The target is a NIL domain protein from Acidimicrobiaceae.

Target sequence: MAHQRVKLIYPPGLVTQPVLAHLALDHRVMADIRRANVEDGTGWLVCELEGDAIDLTSGLAWLVEIGVEVESLGDVVES

Starting nanobody binder, numbered sequentially along the chain: DVQLQASGGGSVQAGGSLRLSCVASQNIYDLLAMGWYRQVPGSQRERVALISRRGSDLAGSVEGRFTISRDNAKNSIYLQMNNLKPEDSAVYYCRAFAGTSYWGQGTQVTVSS

Structure prediction before any mutation:
Amino acid sequence: MAHQRVKLIYPPGLVTQPVLAHLALDHRVMADIRRANVEDGTGWLVCELEGDAIDLTSGLAWLVEIGVEVESLGDVVES
Amino acid sequence: DVQLQASGGGSVQAGGSLRLSCVASQNIYDLLAMGWYRQVPGSQRERVALISRRGSDLAGSVEGRFTISRDNAKNSIYLQMNNLKPEDSAVYYCRAFAGTSYWGQGTQVTVSS
């Protein structure tokens, strides 16, 4: 299993969609949400993604393909 | 911004091989991933291959025939395409993932029967 801590920044309109559910069902990547904000027509999540290395790679690419901005936070960023 | 320059397309007979190259304008070690996509007229771009520091993933239709690799020193990725088939004919695009994503220009691959 590989782990990637990220900030996911949702474009307008995508906030109302079940992005994490699709990530889990279609890409086998589980998200552990650490922080979230979805109030002002914008949405972002800070979460840790977990999956096999191939699945994590394809899942991150898929997030970007649907319009989510994916910022890697890495372990150093949280300290 | 990440700028990408793809090369290596061309025409080959079925069963032949080509190698595509894509050079990035910055250190590819720090990118989330890079990959190759292809598009035939009238269709959406389809993902062919992805590569990251963690590993690589190939579309099922090309698995066993194509190989993706990276050379961090040259800031480049490569797609080795073997046993090419007419259905592999498409414009191939390099893509890099860094927050959002960036596309290179397409390079045409044409496979004759």

All structures and binding effects described here are computed estimates that only experiments could confirm.

## Mutant 1: L32I/D57W

The predicted effect of L32I/D57W on binding was a large impairment. In the parent, here the starting design, CDR1 residue L32 lay against target V70 and S72, and CDR2 residue D57 touched target I54. The mutant could not be placed reliably on the target. Either the branching of isoleucine near the backbone or the bulk of tryptophan may have spoiled the fit. The parent was kept.

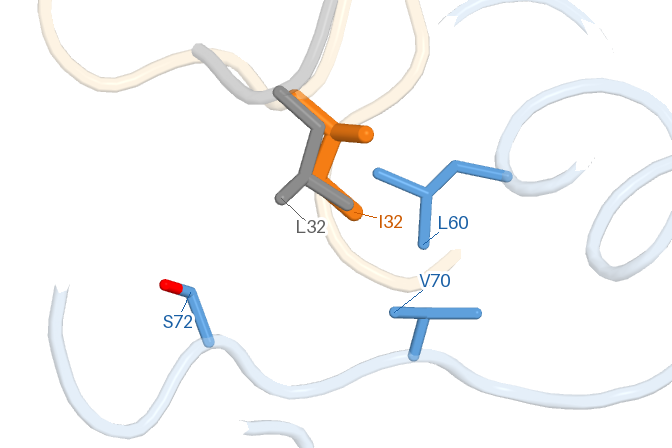
L32I beside target L60, V70 and S72, with the old side chain in gray, the new one in orange and target residues in blue. Only one of the repeated predictions is pictured each time, with dashes for its possible hydrogen bonds; the text goes by what most predictions agree on, which may be fewer bonds.

## Mutant 2: G99L/T100K

Applied to the parent, G99L/T100K was predicted to be highly detrimental to binding. In CDR3, G99 had formed a backbone-to-backbone hydrogen bond with target V70, while T100 rested on target E69. Lysine might seem a good partner for that glutamate, but the mutant had no dependable bound structure to show what either new side chain did.

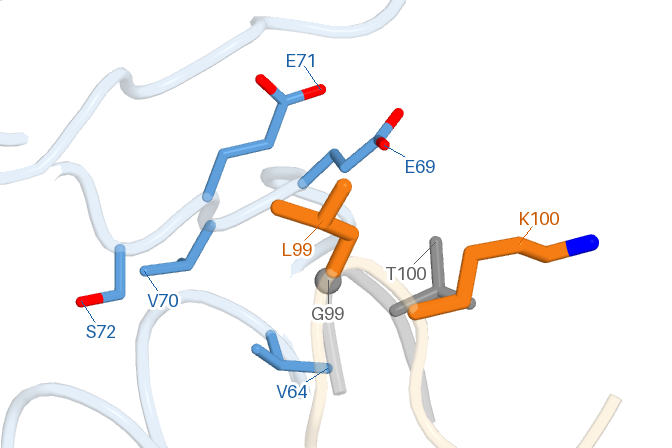
G99L/T100K overlaid on the parent's pose, near target E69, V70 and E71.

## Mutant 3: R95Y

R95Y was predicted to weaken binding sharply. CDR3 residue R95 had made a salt bridge with E65 on a target helix, a glutamate also held by binder framework residues Y37 and R47. The mutant's placement was uncertain, but tyrosine carries no positive charge, so losing that ion pair was a likely cause.

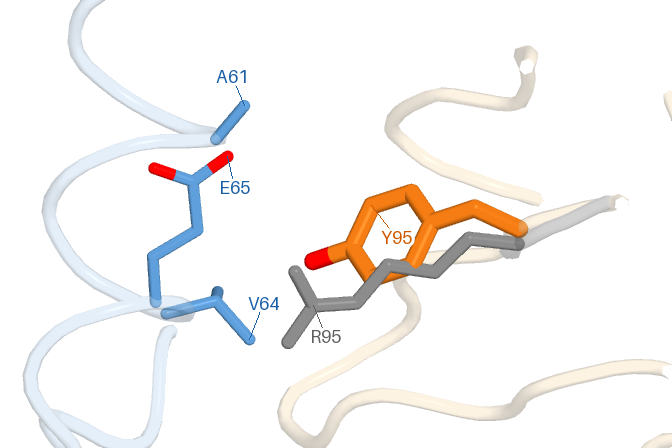
R95Y overlaid on the parent's pose, near target A61, V64 and E65.

## Mutant 4: L32I/D57P

For L32I/D57P, the predicted call was greatly reduced binding. The parent's L32 had touched target V70 and S72, and its D57 target I54, but no convincing complex emerged for the mutant. Proline restricts the backbone and could have distorted CDR2, although L32I, shared with mutant 1, was an equally possible cause.

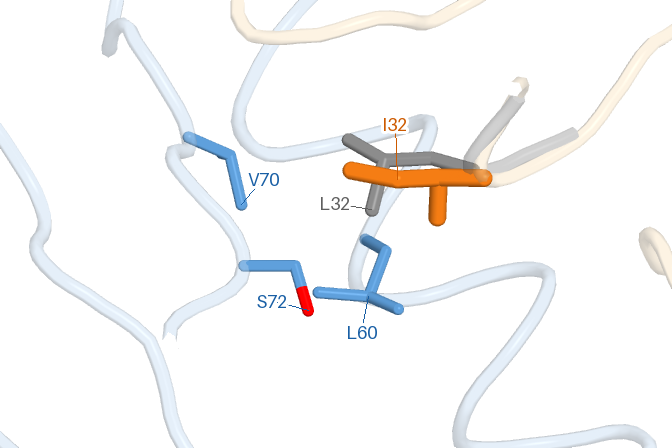
L32I overlaid on the parent's pose, near target L60, V70 and S72.

## Mutant 5: F97M/T100R

Benchmarked against the parent, F97M/T100R ranked far lower for predicted binding. In CDR3, the F97 ring had covered target helix residues A61 and V64, and T100 had met target E69. Flexible methionine may have been a poor substitute for a flat ring, but with two mutations and no trustworthy placement, the cause stayed open.

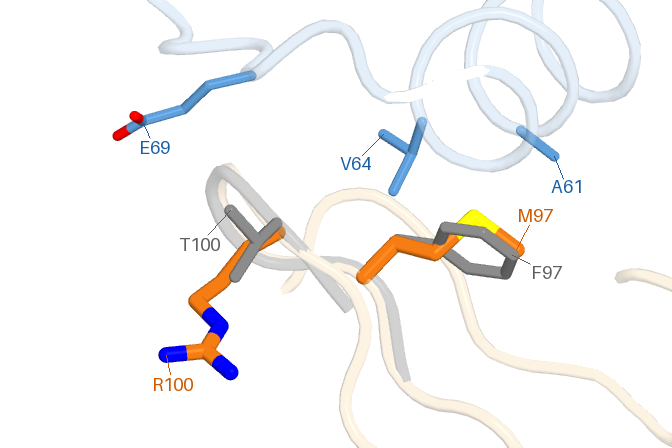
F97M/T100R overlaid on the parent's pose, near target A61, V64 and E69.

## Mutant 6: G99R

The binder carrying G99R far outperformed the parent in predicted binding. Glycine had offered only its backbone hydrogen bond to target V70. Arginine kept that bond, packed against target E69 and V70, and formed salt bridges with both E69 and E71. Binder F97 also gained contact with target E65.

Side chains two apart on a strand point the same way, so these two glutamates probably formed one acidic patch, well suited to arginine's broad, positively charged tip. G99R became the parent.

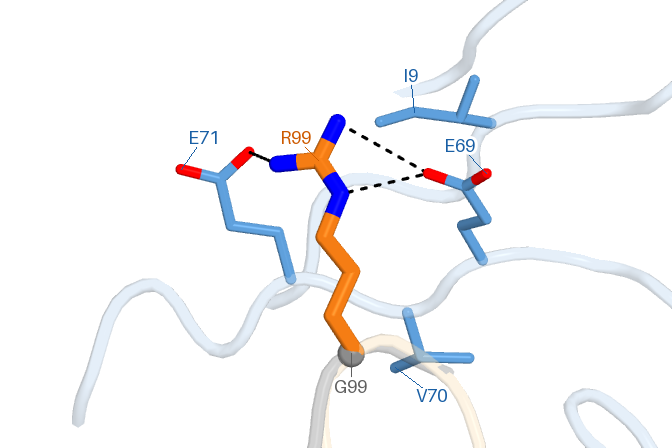
G99R beside target I9, E69, V70 and E71.

## Mutant 7: L50Q/D57F

L50Q/D57F came out as a severe impairment of modelled binding. In CDR2, L50 had sat against target helix residues T57, S58 and A61, with binder D57 against target I54. No reliable bound arrangement was found. Burying polar glutamine where leucine had fitted could have been costly, though the phenylalanine may also have contributed.

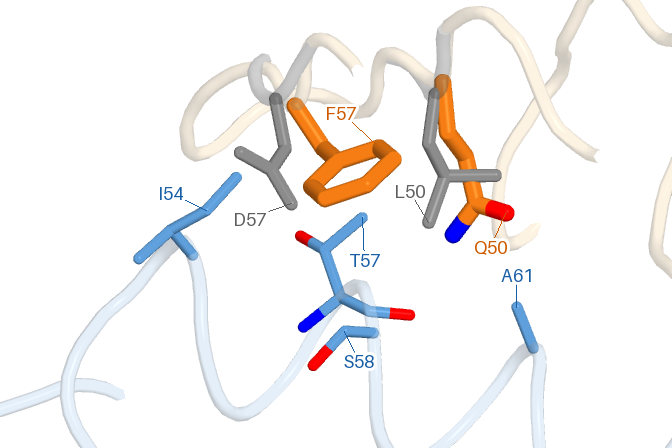
L50Q/D57F overlaid on the parent's pose, near target I54, T57, S58 and A61.

## Mutant 8: A98G/R99K

Introduced into CDR3, A98G/R99K was predicted to be strongly detrimental. Binder position 98 only grazed target V64 and V70, before and after. K99 kept the backbone bond to target V70 and the salt bridge to E71, but lost the bridge to E69 and the packing against V70. A new contact between binder R95 and target E65 did not compensate.

Lysine's compact charged tip may have been unable to span both glutamates, and glycine may have loosened the loop.

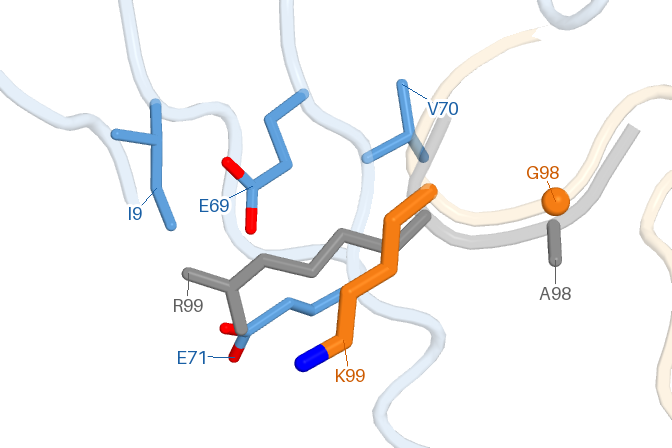
A98G/R99K beside target I9, E69, V70 and E71.

## Mutant 9: A33P/D57E

A33P/D57E was computed to weaken binding greatly. CDR1 residue A33 had only brushed target T57, and binder D57 had leaned on target I54. The mutant's complex was too uncertain for contacts to explain the result. Proline, which removes a backbone hydrogen-bond donor, was chemically the more drastic change.

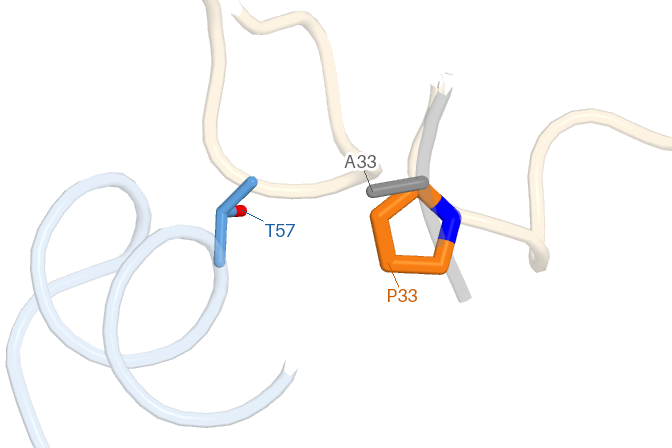
A33P overlaid on the parent's pose, near target T57.

## Mutant 10: Y29D/F97Y

The prediction for Y29D/F97Y was enhanced binding. CDR1 position 29 made no consistent target contact in either form. Y97 preserved the ring's packing against target A61, V64 and E65 and added a hydrogen bond to E65, while binder R99 lost its packing against target V70.

A hydroxyl within reach of a carboxylate offered a plausible explanation, although neither mutation was tested alone. Both were carried into the new parent.

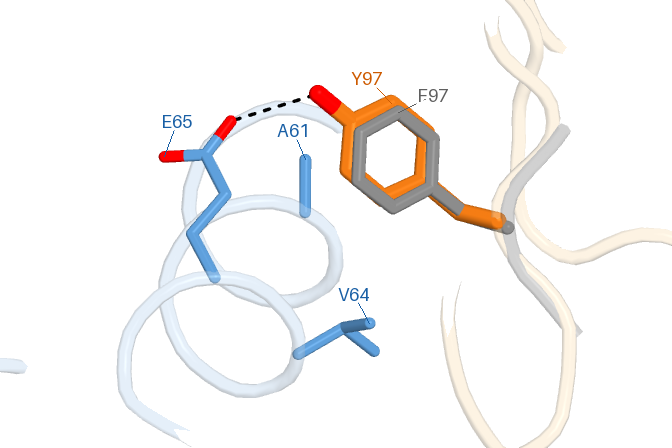
F97Y beside target A61, V64 and E65.

## Mutant 11: D57E

D57E was a probable wash for predicted binding. Glutamate touched target I54 as aspartate had, keeping the charge and gaining no partner from its extra length. This tolerance cast suspicion on A33P in mutant 9, although that mutant had a different parent. D57E was not retained in this round.

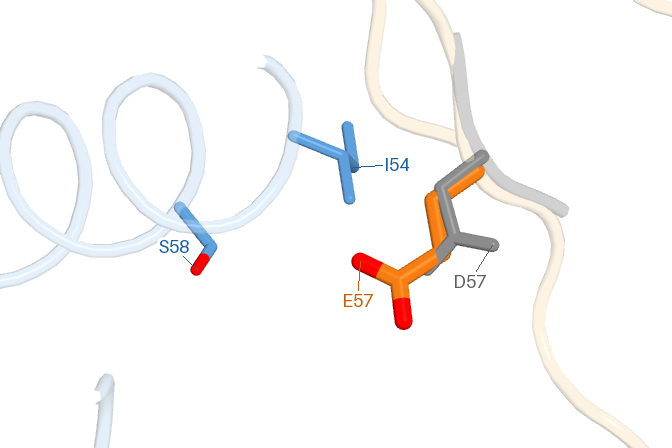
D57E beside target I54 and S58.

## Mutant 12: G55V/Y97L

In this parent, G55V/Y97L was predicted to be very harmful to binding. CDR2 residue G55 had lacked a stable contact, and valine reached target A53 and I54. However, L97 retained only target A61 and V64, losing both the packing and the hydrogen bond with E65.

Binder Y37 also lost its hydrogen bond to target E65, and binder L50 and S52 lost packing against target S58 and T57, respectively. These losses may have outweighed anything valine added.

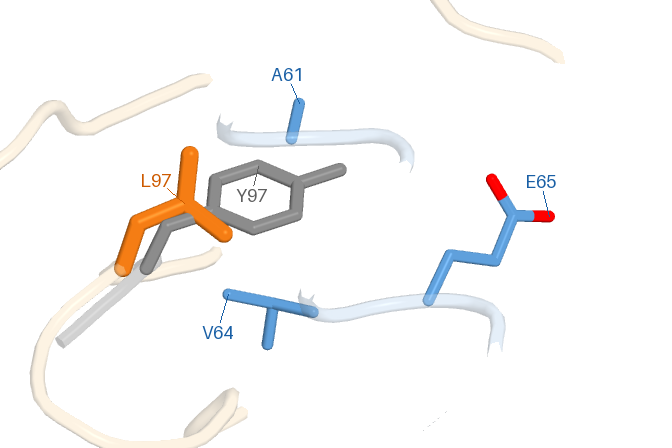
Y97L beside target A61, V64 and E65.

## Mutant 13: G55A/D57E

Compared with the parent, G55A/D57E ranked higher for predicted binding. Alanine added packing against target A53 and I54, while E57 maintained the contact with target I54.

Because D57E alone had been neutral in the same parent, the gain pointed to G55A. Its methyl group probably covered a small hydrophobic patch on the helix and may also have steadied CDR2. This double mutant became the parent.

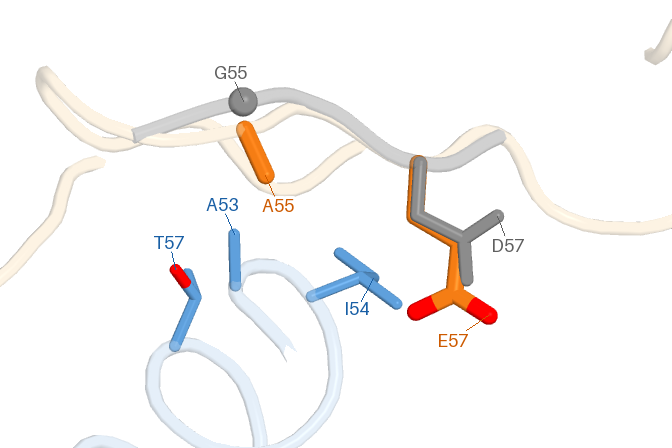
G55A/D57E beside target A53, I54 and T57.

## Mutant 14: L32I/R95S

The binder with L32I/R95S fell far short of the parent in computed binding. I32 kept contact with target V70 and added L60, but the short, neutral S95 gave up the salt bridge to target E65. Binder R54 also lost its hydrogen bond to the target H3 backbone and its packing against L56.

The result agreed with R95Y in suggesting that the charge mattered, though L32I could have shared the blame.

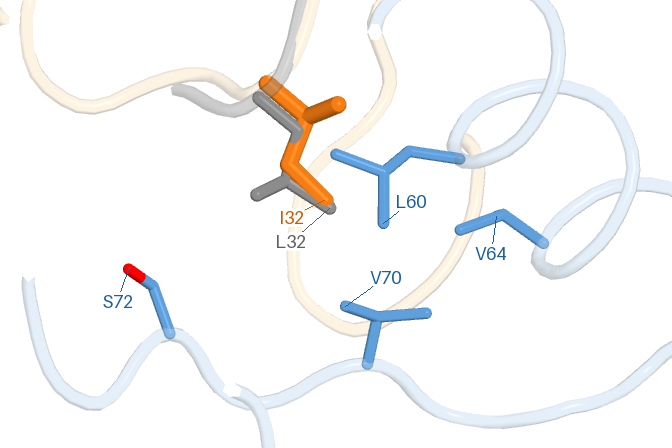
L32I beside target L60, V64, V70 and S72.

## Mutant 15: S52Y/R95N

S52Y/R95N was predicted to weaken binding severely. The small CDR2 residue S52 had nestled against target T57 and hydrogen-bonded to it, and binder R95 had paired with target E65. The mutant found no well-defined position. Tyrosine may have crowded the helix, while neutral asparagine could not have supplied the salt bridge.

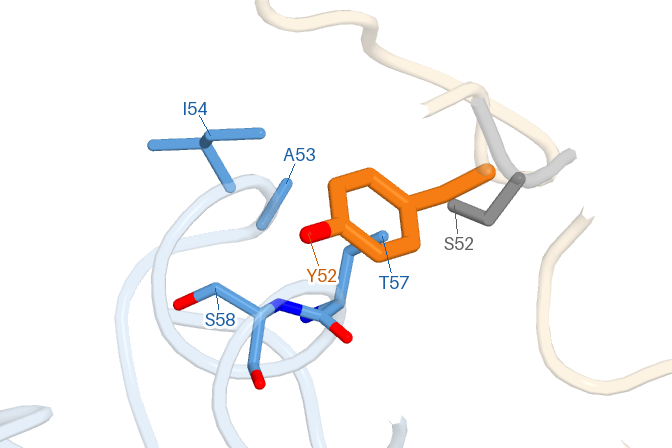
S52Y overlaid on the parent's pose, near target A53, I54, T57 and S58.

## Mutant 16: S52D/Y97H

For S52D/Y97H, the computed verdict was much reduced binding. Both mutations replaced hydrogen-bonding residues: S52 had bonded to target T57, and Y97 to target E65. Aspartate may have brought charge into a snug site, and histidine lacks tyrosine's reach, but there was no credible complex against which to check either idea.

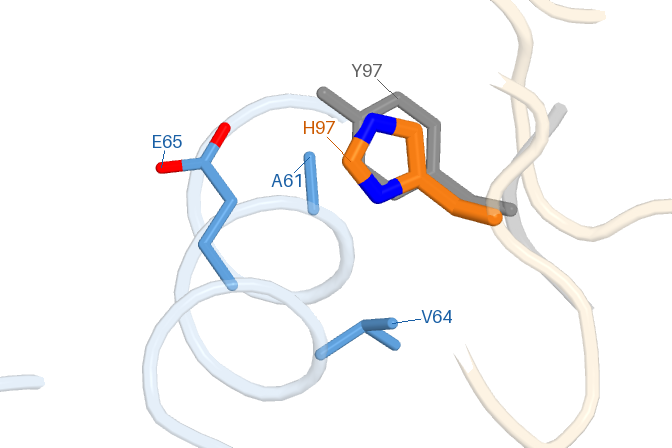
Y97H beside target A61, V64 and E65.

## Mutant 17: A55L/A98V

Set against the parent, A55L/A98V ranked far lower for expected binding. Binder A55 had fitted against target A53 and I54, whereas A98 had scarcely reached target V64 and V70. The mutant's binding geometry was unresolved. Both mutations added hydrophobic bulk, which one or both sites may have lacked room for.

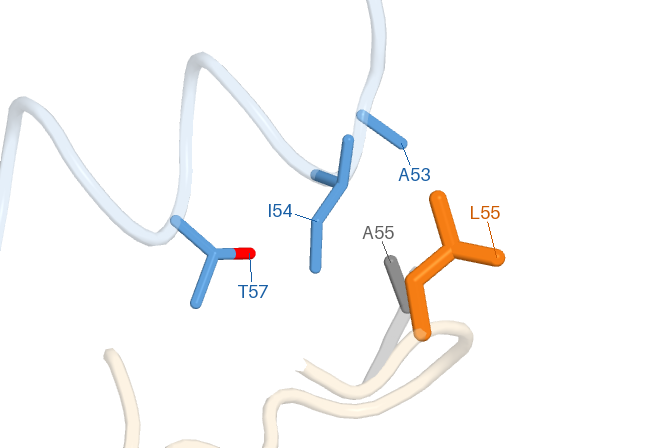
A55L beside target A53, I54 and T57.

## Mutant 18: Y97L

The binder carrying Y97L underperformed the parent by a wide margin in predicted binding. Leucine still touched target A61 and V64 but neither packed against E65 nor hydrogen-bonded to it. Binder R47 also lost its salt bridge to target E65, and binder R54 its contact with target L56.

This single mutation suggested that hydrophobicity alone was insufficient at position 97, and that Y97L could have accounted for the drop in mutant 12. The parent was kept.

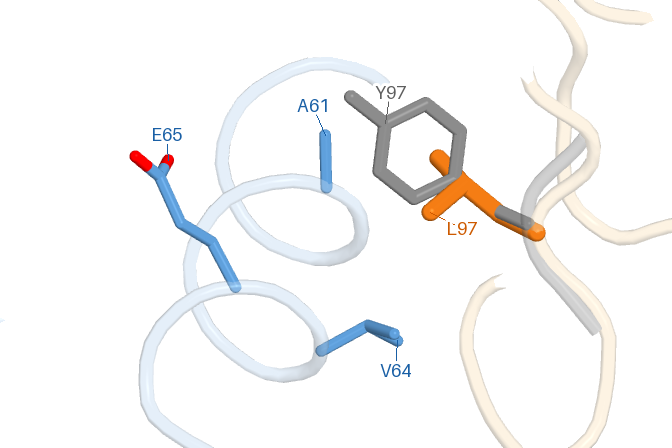
Y97L beside target A61, V64 and E65.

## What the predictions favored

The best design was mutant 13, which carried Y29D/G55A/D57E/F97Y/G99R and ranked far above the starting nanobody for predicted binding.

Final sequence: DVQLQASGGGSVQAGGSLRLSCVASQNIDDLLAMGWYRQVPGSQRERVALISRRASELAGSVEGRFTISRDNAKNSIYLQMNNLKPEDSAVYYCRAYARTSYWGQGTQVTVSS

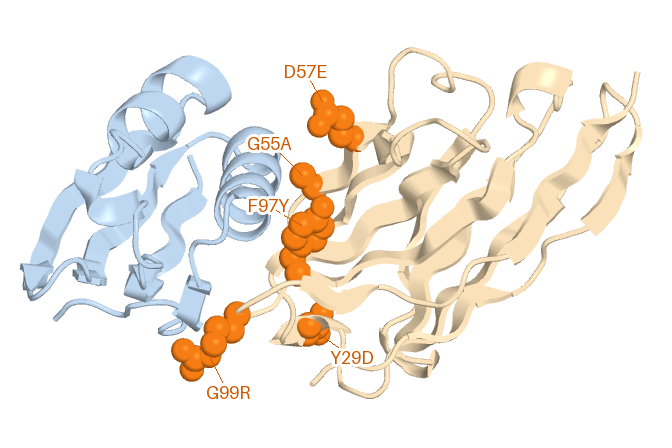
The whole final complex, with the target in pale blue, the binder in pale orange and side chains that differ from the start as orange spheres.

The predictions favored positive charges and hydrogen-bond donors facing the target's acidic residues. Binder R99 bridged target E69 and E71 while its backbone bonded to V70. Binder R47, R95, Y37 and Y97 surrounded target E65, with the Y97 ring also covering A61 and V64. In the final model, binder R53 and R54 formed salt bridges with target D75 as well, though neither was varied.

Along the target helix, they favored a close fit from modest side chains in CDR2: hydrophobic leucine at 50, hydrogen-bonding serine at 52 and alanine at 55. Either aspartate or glutamate served at binder position 57.

The clearest changes to avoid were giving up the binder's arginine at 95 and exchanging its ring at 97 for leucine. Isoleucine at 32, proline at 33 or 57, glutamine at 50, aspartate at 52, bulky residues at 52, 55 or 57, and replacements for A98, R99 or T100 also appeared in much poorer mutants, but only in pairs, so their individual costs remained uncertain.